The target is RelE, a protein from the Terrabacteria group, and the binder is a nanobody (VHH) of 126 residues.

Target sequence: MSQYKIEFLKTAEKEFYQLPKEIQKRIANKLESLTINPYPSDVKALKNGEGRLRVRVGDYRMIYRVENDRLVILIIKVGHRKNIYRD

Starting nanobody: EVQLLESGGGEVQPGGSLRLSCAASGFTFSTYIMSWYRQAPGKQREWVSTITRAGNTHYAESVKGRFTISRDNAKNTLYLQMSSLRAEDTAVYYCAAREFSLRRGSATAGDGSPYWGQGTLVTVKP

The predicted pose of the binder on its target:
Amino acid sequence: MSQYKIEFLKTAEKEFYQLPKEIQKRIANKLESLTINPYPSDVKALKNGEGRLRVRVGDYRMIYRVENDRLVILIIKVGHRKNIYRD
Amino acid sequence: EVQLLESGGGEVQPGGSLRLSCAASGFTFSTYIMSWYRQAPGKQREWVSTITRAGNTHYAESVKGRFTISRDNAKNTLYLQMSSLRAEDTAVYYCAAREFSLRRGSATAGDGSPYWGQGTLVTVKP
């Protein structure tokens, strides 16, 4: 059985590595679980659609898309809840 | 050298229970995602259960509520507690280990080929 891989958009990668190290660790644990099940019980589909999904890690959020043809979870945006919803 | 050695298989009646163990060596056990797979005769290997480094558990729908995966990082051992066994659970059960890491400058995580054990046979009598 194939397992999902994590890919970051370049901007999301920069956002991730700029976070406090403790938050990076907690997000990495969430990413680990997403590679096994990309639709955890706390996931929310974004209202504007286009297949984008959101999960929470404390006061932080990740926005991602599941690309089933490549078995990839594409991380689109990572940030504090105050900043991630301005778009 | 990486080694995964499964044990605890055997013959059991329907409705019975077994506990499988997988003793691991040759790698830092606590940094690996650990899984159980199974393969019935003439069938493809299928995923059974996974436990993450943080201890989060995941199960195939066919075993949910009957099987429990756990790990003991101090003993480098993975477990599968099987209950309410059915004839369709008859298979060779395999332990698998896969490293998970993120590195700056790498956009990929969870990408390595797993290490596999040799398997332990579970037979549930009809």

The site on RelE combines a strand (Lys5 to Phe8), helical surfaces (Glu13, Phe16, Tyr17 and much of Ala28 to Ile36) and nearby loop residues such as Met1 and Gln3. Numbering runs sequentially along each chain rather than following an antibody scheme. All structures and outcomes here are computed predictions, and none has been measured.

The first candidate, Thr50→Ile in the nanobody's CDR2, is predicted to bind worse than the starting design. Both side chains rest against target Ile36, so the more hydrophobic residue finds no new partner, and the contacts do not explain the loss. The starting design remains the parent, meaning the best design so far, on which the next candidate is built.

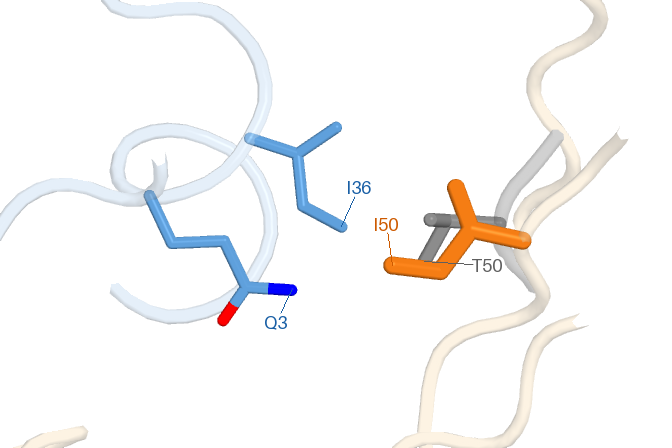
Thr50→Ile near target Gln3 and Ile36, with the old side chain in gray, the new one in orange and target residues in blue. In every panel, a dashed line is a polar contact in that particular model; only those that persist from model to model count as bonds in the text.

With Arg53→His/Leu102→Trp, predicted affinity decreases. In CDR2, His53 hydrogen-bonds to target Glu32 but lacks arginine's salt bridge to it. In CDR3, Trp102 keeps leucine's contacts with target Phe16 and Ala28 and also reaches Leu31. Either the lost charge pair or the bulkier ring could be responsible.

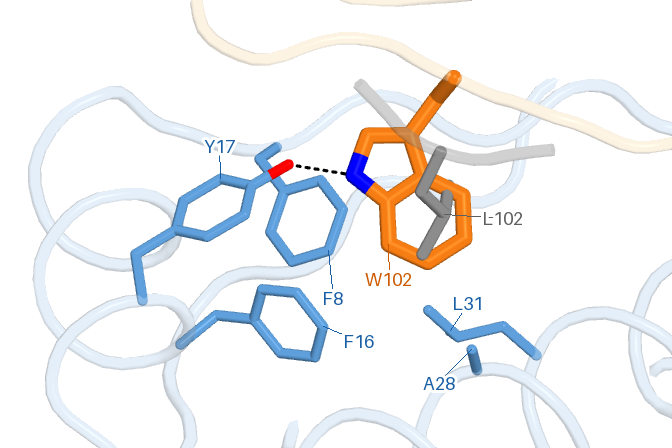
Leu102→Trp among target Phe8, Phe16, Tyr17, Ala28 and Leu31.

Arg103→Ile/Asp111→Pro, both in CDR3, is predicted to be advantageous. Ile103 gives up a backbone hydrogen bond to target Tyr17 and only grazes the surface. However, where Asp111 merely brushed target Lys5, Pro111 makes a backbone hydrogen bond to it and lies against Gln3 and Thr35. Binder Arg104 also gains contact with target Glu13. Proline may hold the loop in a shape that fits, although the two changes cannot be separated here. Both enter the parent.

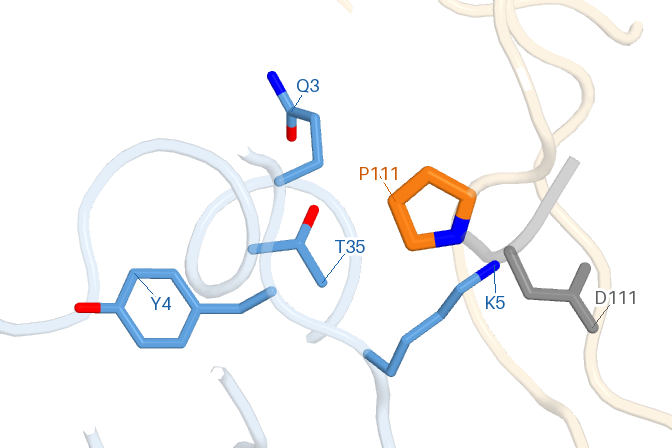
Asp111→Pro beside target Gln3, Tyr4, Lys5 and Thr35.

The Arg53→Asn candidate is expected to be a much weaker binder. It cannot be placed reliably on the target, so there are no new contacts to read. A short, neutral amide presumably cannot replace arginine's salt bridge to target Glu32.

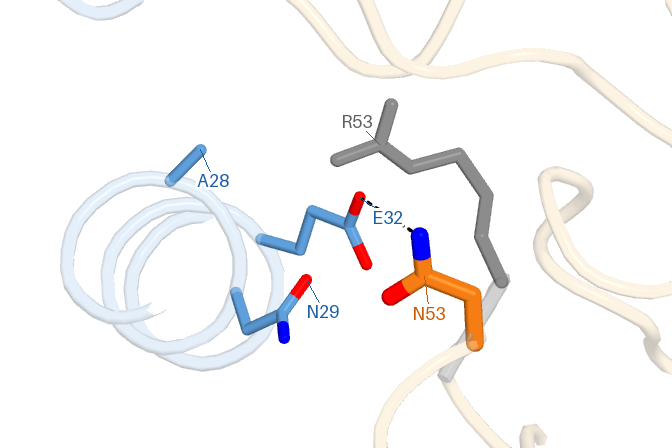
Arg53→Asn with target Ala28, Asn29 and Glu32.

For Thr52→Leu/Ser106→Val, predicted affinity decreases sharply. In the parent, Thr52 in CDR2 sits against target Glu32, while Ser106 in CDR3 has no lasting target contact. The new binding arrangement is uncertain, so crowding near Glu32 by the larger leucine is only a guess.

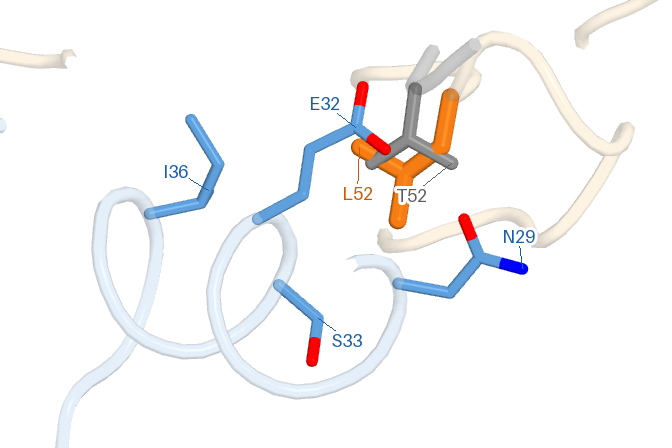
Thr52→Leu with target Asn29, Glu32, Ser33 and Ile36.

Gly105→Asn/Gly112→Tyr is predicted to be very damaging. The backbone hydrogen bond from binder Gly105 to target Glu13 disappears, and both new CDR3 side chains only skim the surface. Their neighbors suffer too: Arg104 loses its contact with target Glu13 and its hydrogen bond to Tyr17, and Pro111 leaves target Gln3. Glycine permits unusual backbone angles, so either change may reshape the loop.

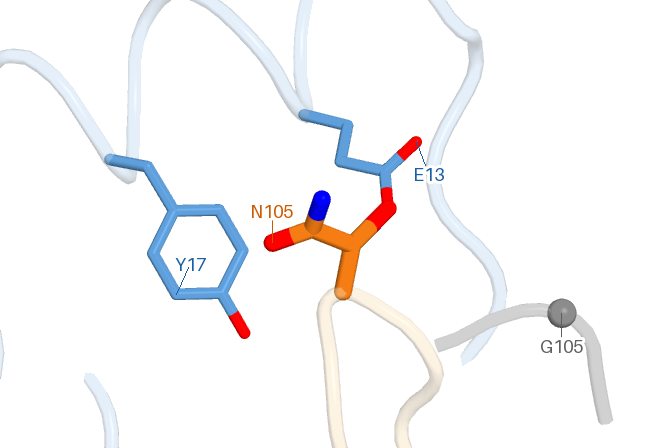
Gly105→Asn near target Glu13 and Tyr17, with the old binder laid onto the new pose.

On its own, Gly105→Thr is predicted to bind far worse. The hydrogen bond to target Glu13 goes again, as do the contacts of binder Arg104 with Glu13 and binder Pro111 with target Gln3. A change at this one position thus seems enough to disturb CDR3 several residues away.

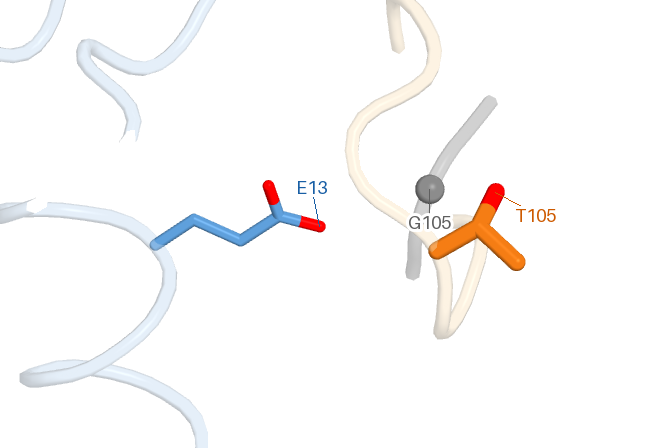
Gly105→Thr beside target Glu13.

For Arg53→Phe, predicted affinity decreases greatly. The ring lies against target Asn29 and Glu32, but both the salt bridge and the backbone hydrogen bond to Glu32 are gone. Binder Leu102 also shifts from target Ala28 to Phe8. Nonpolar bulk appears to be a poor substitute for a positive charge facing this glutamate.

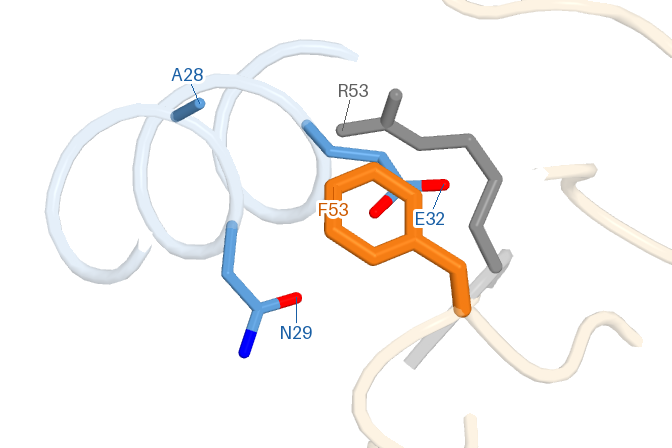
Arg53→Phe near target Ala28, Asn29 and Glu32.

Ala109→Met in CDR3 is predicted to be tolerated, with affinity about unchanged. Methionine keeps the backbone-to-backbone hydrogen bond and packing with target Ile6 and extends to Phe8, while binder Pro111 loses target Gln3. The gain and loss may cancel, and the parent keeps alanine.

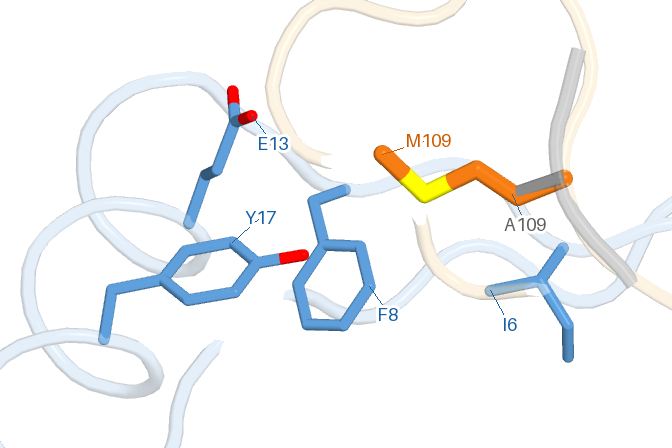
Ala109→Met with target Ile6, Phe8, Glu13 and Tyr17.

Phe100→His in CDR3 is predicted to be severely damaging. The parent's phenylalanine rests against target Leu31 and Glu32, whereas the histidine version has no dependable placement on RelE. A smaller, more polar ring is probably a poor match for the nonpolar surface around Leu31.

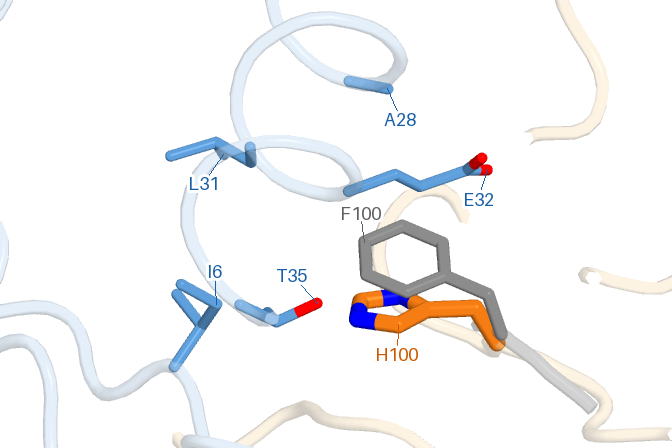
Phe100→His among target Ile6, Ala28, Leu31, Glu32 and Thr35.

The Phe29→Ile candidate is expected to be a stronger binder. Neither residue at this CDR1 position stays in touch with RelE, although the binder's framework residue Trp47 now meets target Ile36. The effect is probably indirect, perhaps through the nanobody's internal packing. Ile29 is carried forward.

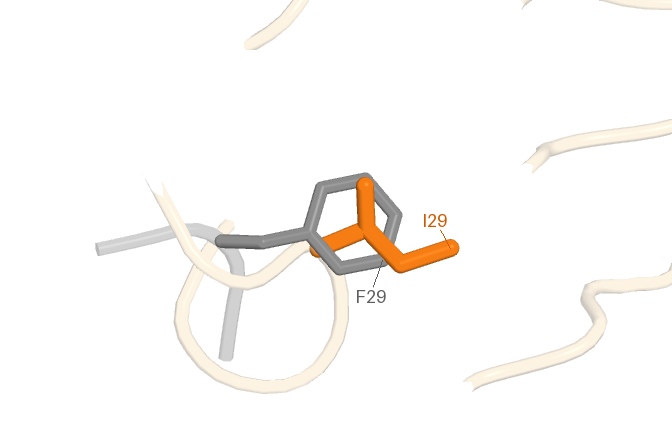
Phe29→Ile, with no target residue close enough to be drawn.

With Ala109→His, predicted affinity increases. Histidine preserves the backbone pairing with target Ile6 and adds contact with Phe8. Binder Leu102 now touches Phe8 too, and binder Thr108 meets target Glu7, though Arg104 lets go of target Glu13. The flat ring may help seat CDR3 along the strand. This candidate becomes the parent.

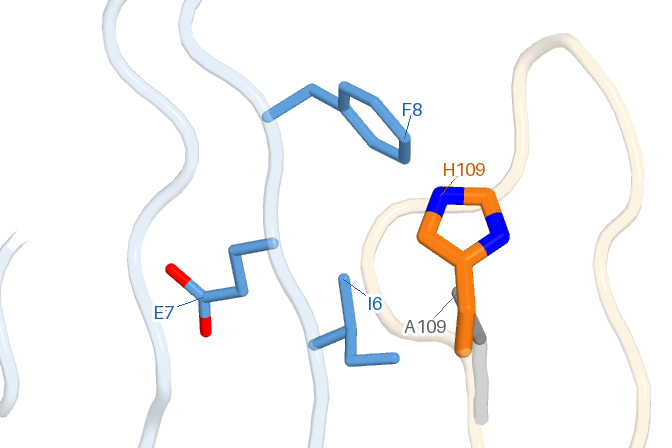
Ala109→His beside target Ile6, Glu7 and Phe8.

His109→Met is predicted to bind worse. Methionine makes the same contacts with target Ile6 and Phe8, so reaching Phe8 cannot alone account for histidine's advantage. Nearby, binder Leu102 trades target Phe8 for Ile6 and Tyr17, and binder Arg104 regains target Glu13, while binder Thr108 and His58 lose target Glu7 and Ser33 respectively. The flexible side chain may position its neighbors less well than the ring does.

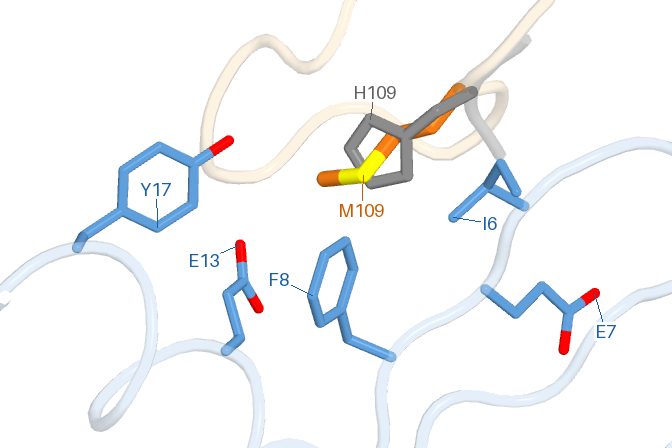
His109→Met with target Ile6, Glu7, Phe8, Glu13 and Tyr17.

The Ala54→His/Gly105→Tyr candidate is expected to be a weaker binder. His54 in CDR2 touches target Asn29 just as alanine does, Tyr105 retains the backbone hydrogen bond to target Glu13, and binder Arg104 returns to Glu13. These contacts leave the loss unexplained, though backbone strain from replacing glycine is one possibility.

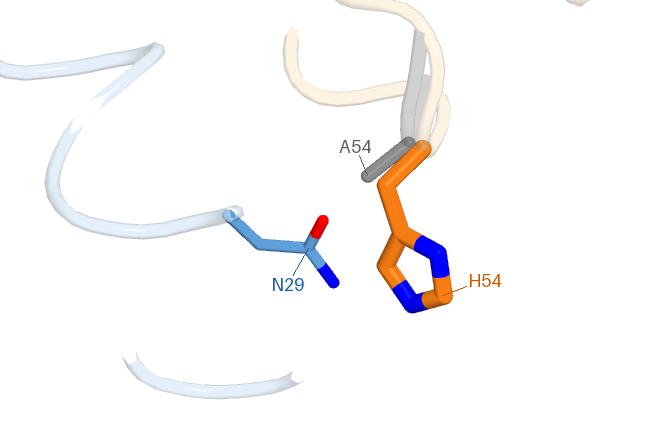
Ala54→His next to target Asn29.

With Thr52→Leu/His109→Val, predicted affinity decreases steeply. Val109 keeps the contacts with target Ile6 and Phe8, Leu52 reaches target Ser33 as well as Glu32, and binder Arg98 gains a hydrogen bond to target Gln3. Yet binder Ala54, His58 and Phe100 lose target Asn29, Ser33 and Ile6 respectively. Leucine may push its CDR2 neighbors off the helix, but removing the histidine could also contribute.

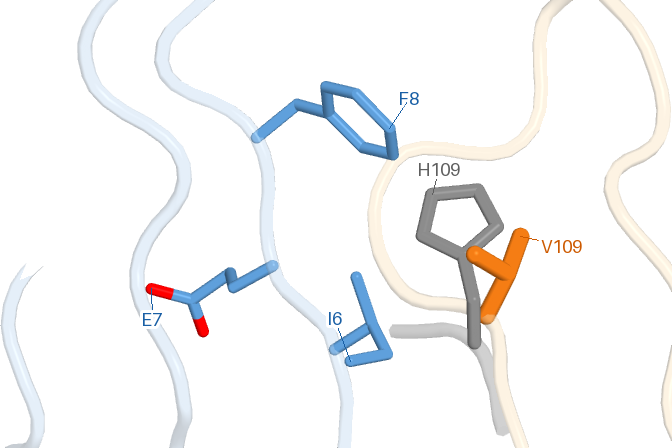
His109→Val beside target Ile6, Glu7 and Phe8.

Arg104→Ala in CDR3 is predicted to be damaging. Alanine keeps both the backbone hydrogen bond and the contact with target Tyr17, so no lost partner explains the result. Arginine's long side chain may simply cover more of the tyrosine ring.

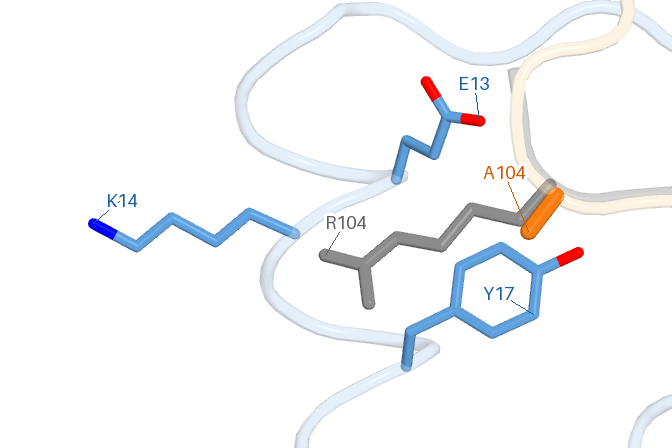
Arg104→Ala near target Glu13, Lys14 and Tyr17.

The Pro111→Ala candidate is predicted to bind far worse. Alanine holds on to target Gln3 and the backbone hydrogen bond to Lys5 but no longer reaches Thr35. Binder Phe100 and Leu102 lose target Ile6 and Phe8 respectively, and binder Trp47 replaces Tyr37 against target Met1. Proline's ring appears both to fill space and to brace CDR3.

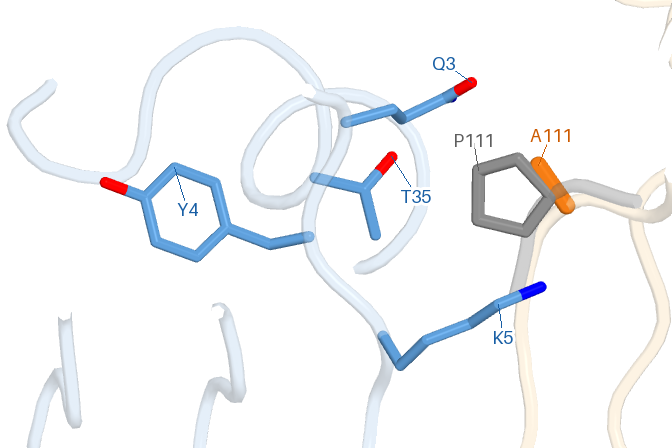
Pro111→Ala with target Gln3, Tyr4, Lys5 and Thr35.

The best design overall carries Phe29→Ile/Arg103→Ile/Ala109→His/Asp111→Pro. It is expected to be a much stronger binder than the starting nanobody, and its interface is modelled with confidence.

Final nanobody: EVQLLESGGGEVQPGGSLRLSCAASGFTISTYIMSWYRQAPGKQREWVSTITRAGNTHYAESVKGRFTISRDNAKNTLYLQMSSLRAEDTAVYYCAAREFSLIRGSATHGPGSPYWGQGTLVTVKP

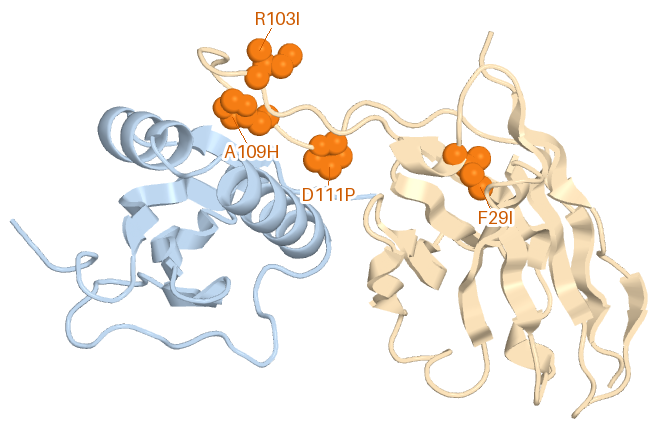
The whole final complex, with RelE in pale blue, the nanobody in pale orange and the side chains that differ from the start as orange spheres.

Against this face of RelE, the predictions favor a binder that holds both the helices and the strand. In CDR2 they favor the positive charge of Arg53 opposite target Glu32, with small residues kept at Thr50 and probably Thr52. In CDR3 they favor nonpolar Phe100 and Leu102 on the patch around target Phe16, Ala28 and Leu31, a long Arg104 against target Tyr17, and glycine at 105 beside target Glu13. Along the strand they favor the ring of binder His109 against target Ile6 and Phe8, and a rigid Pro111 between target Gln3, Lys5 and Thr35. Away from the interface, isoleucine is preferred to phenylalanine at binder position 29.

The changes to avoid, by these predictions, are removing the charge at binder position 53, making 100 polar, trimming 104 or 111 to alanine, and giving 105 a side chain. Leucine at 52 is also suspect, although it appears only in combination with other changes.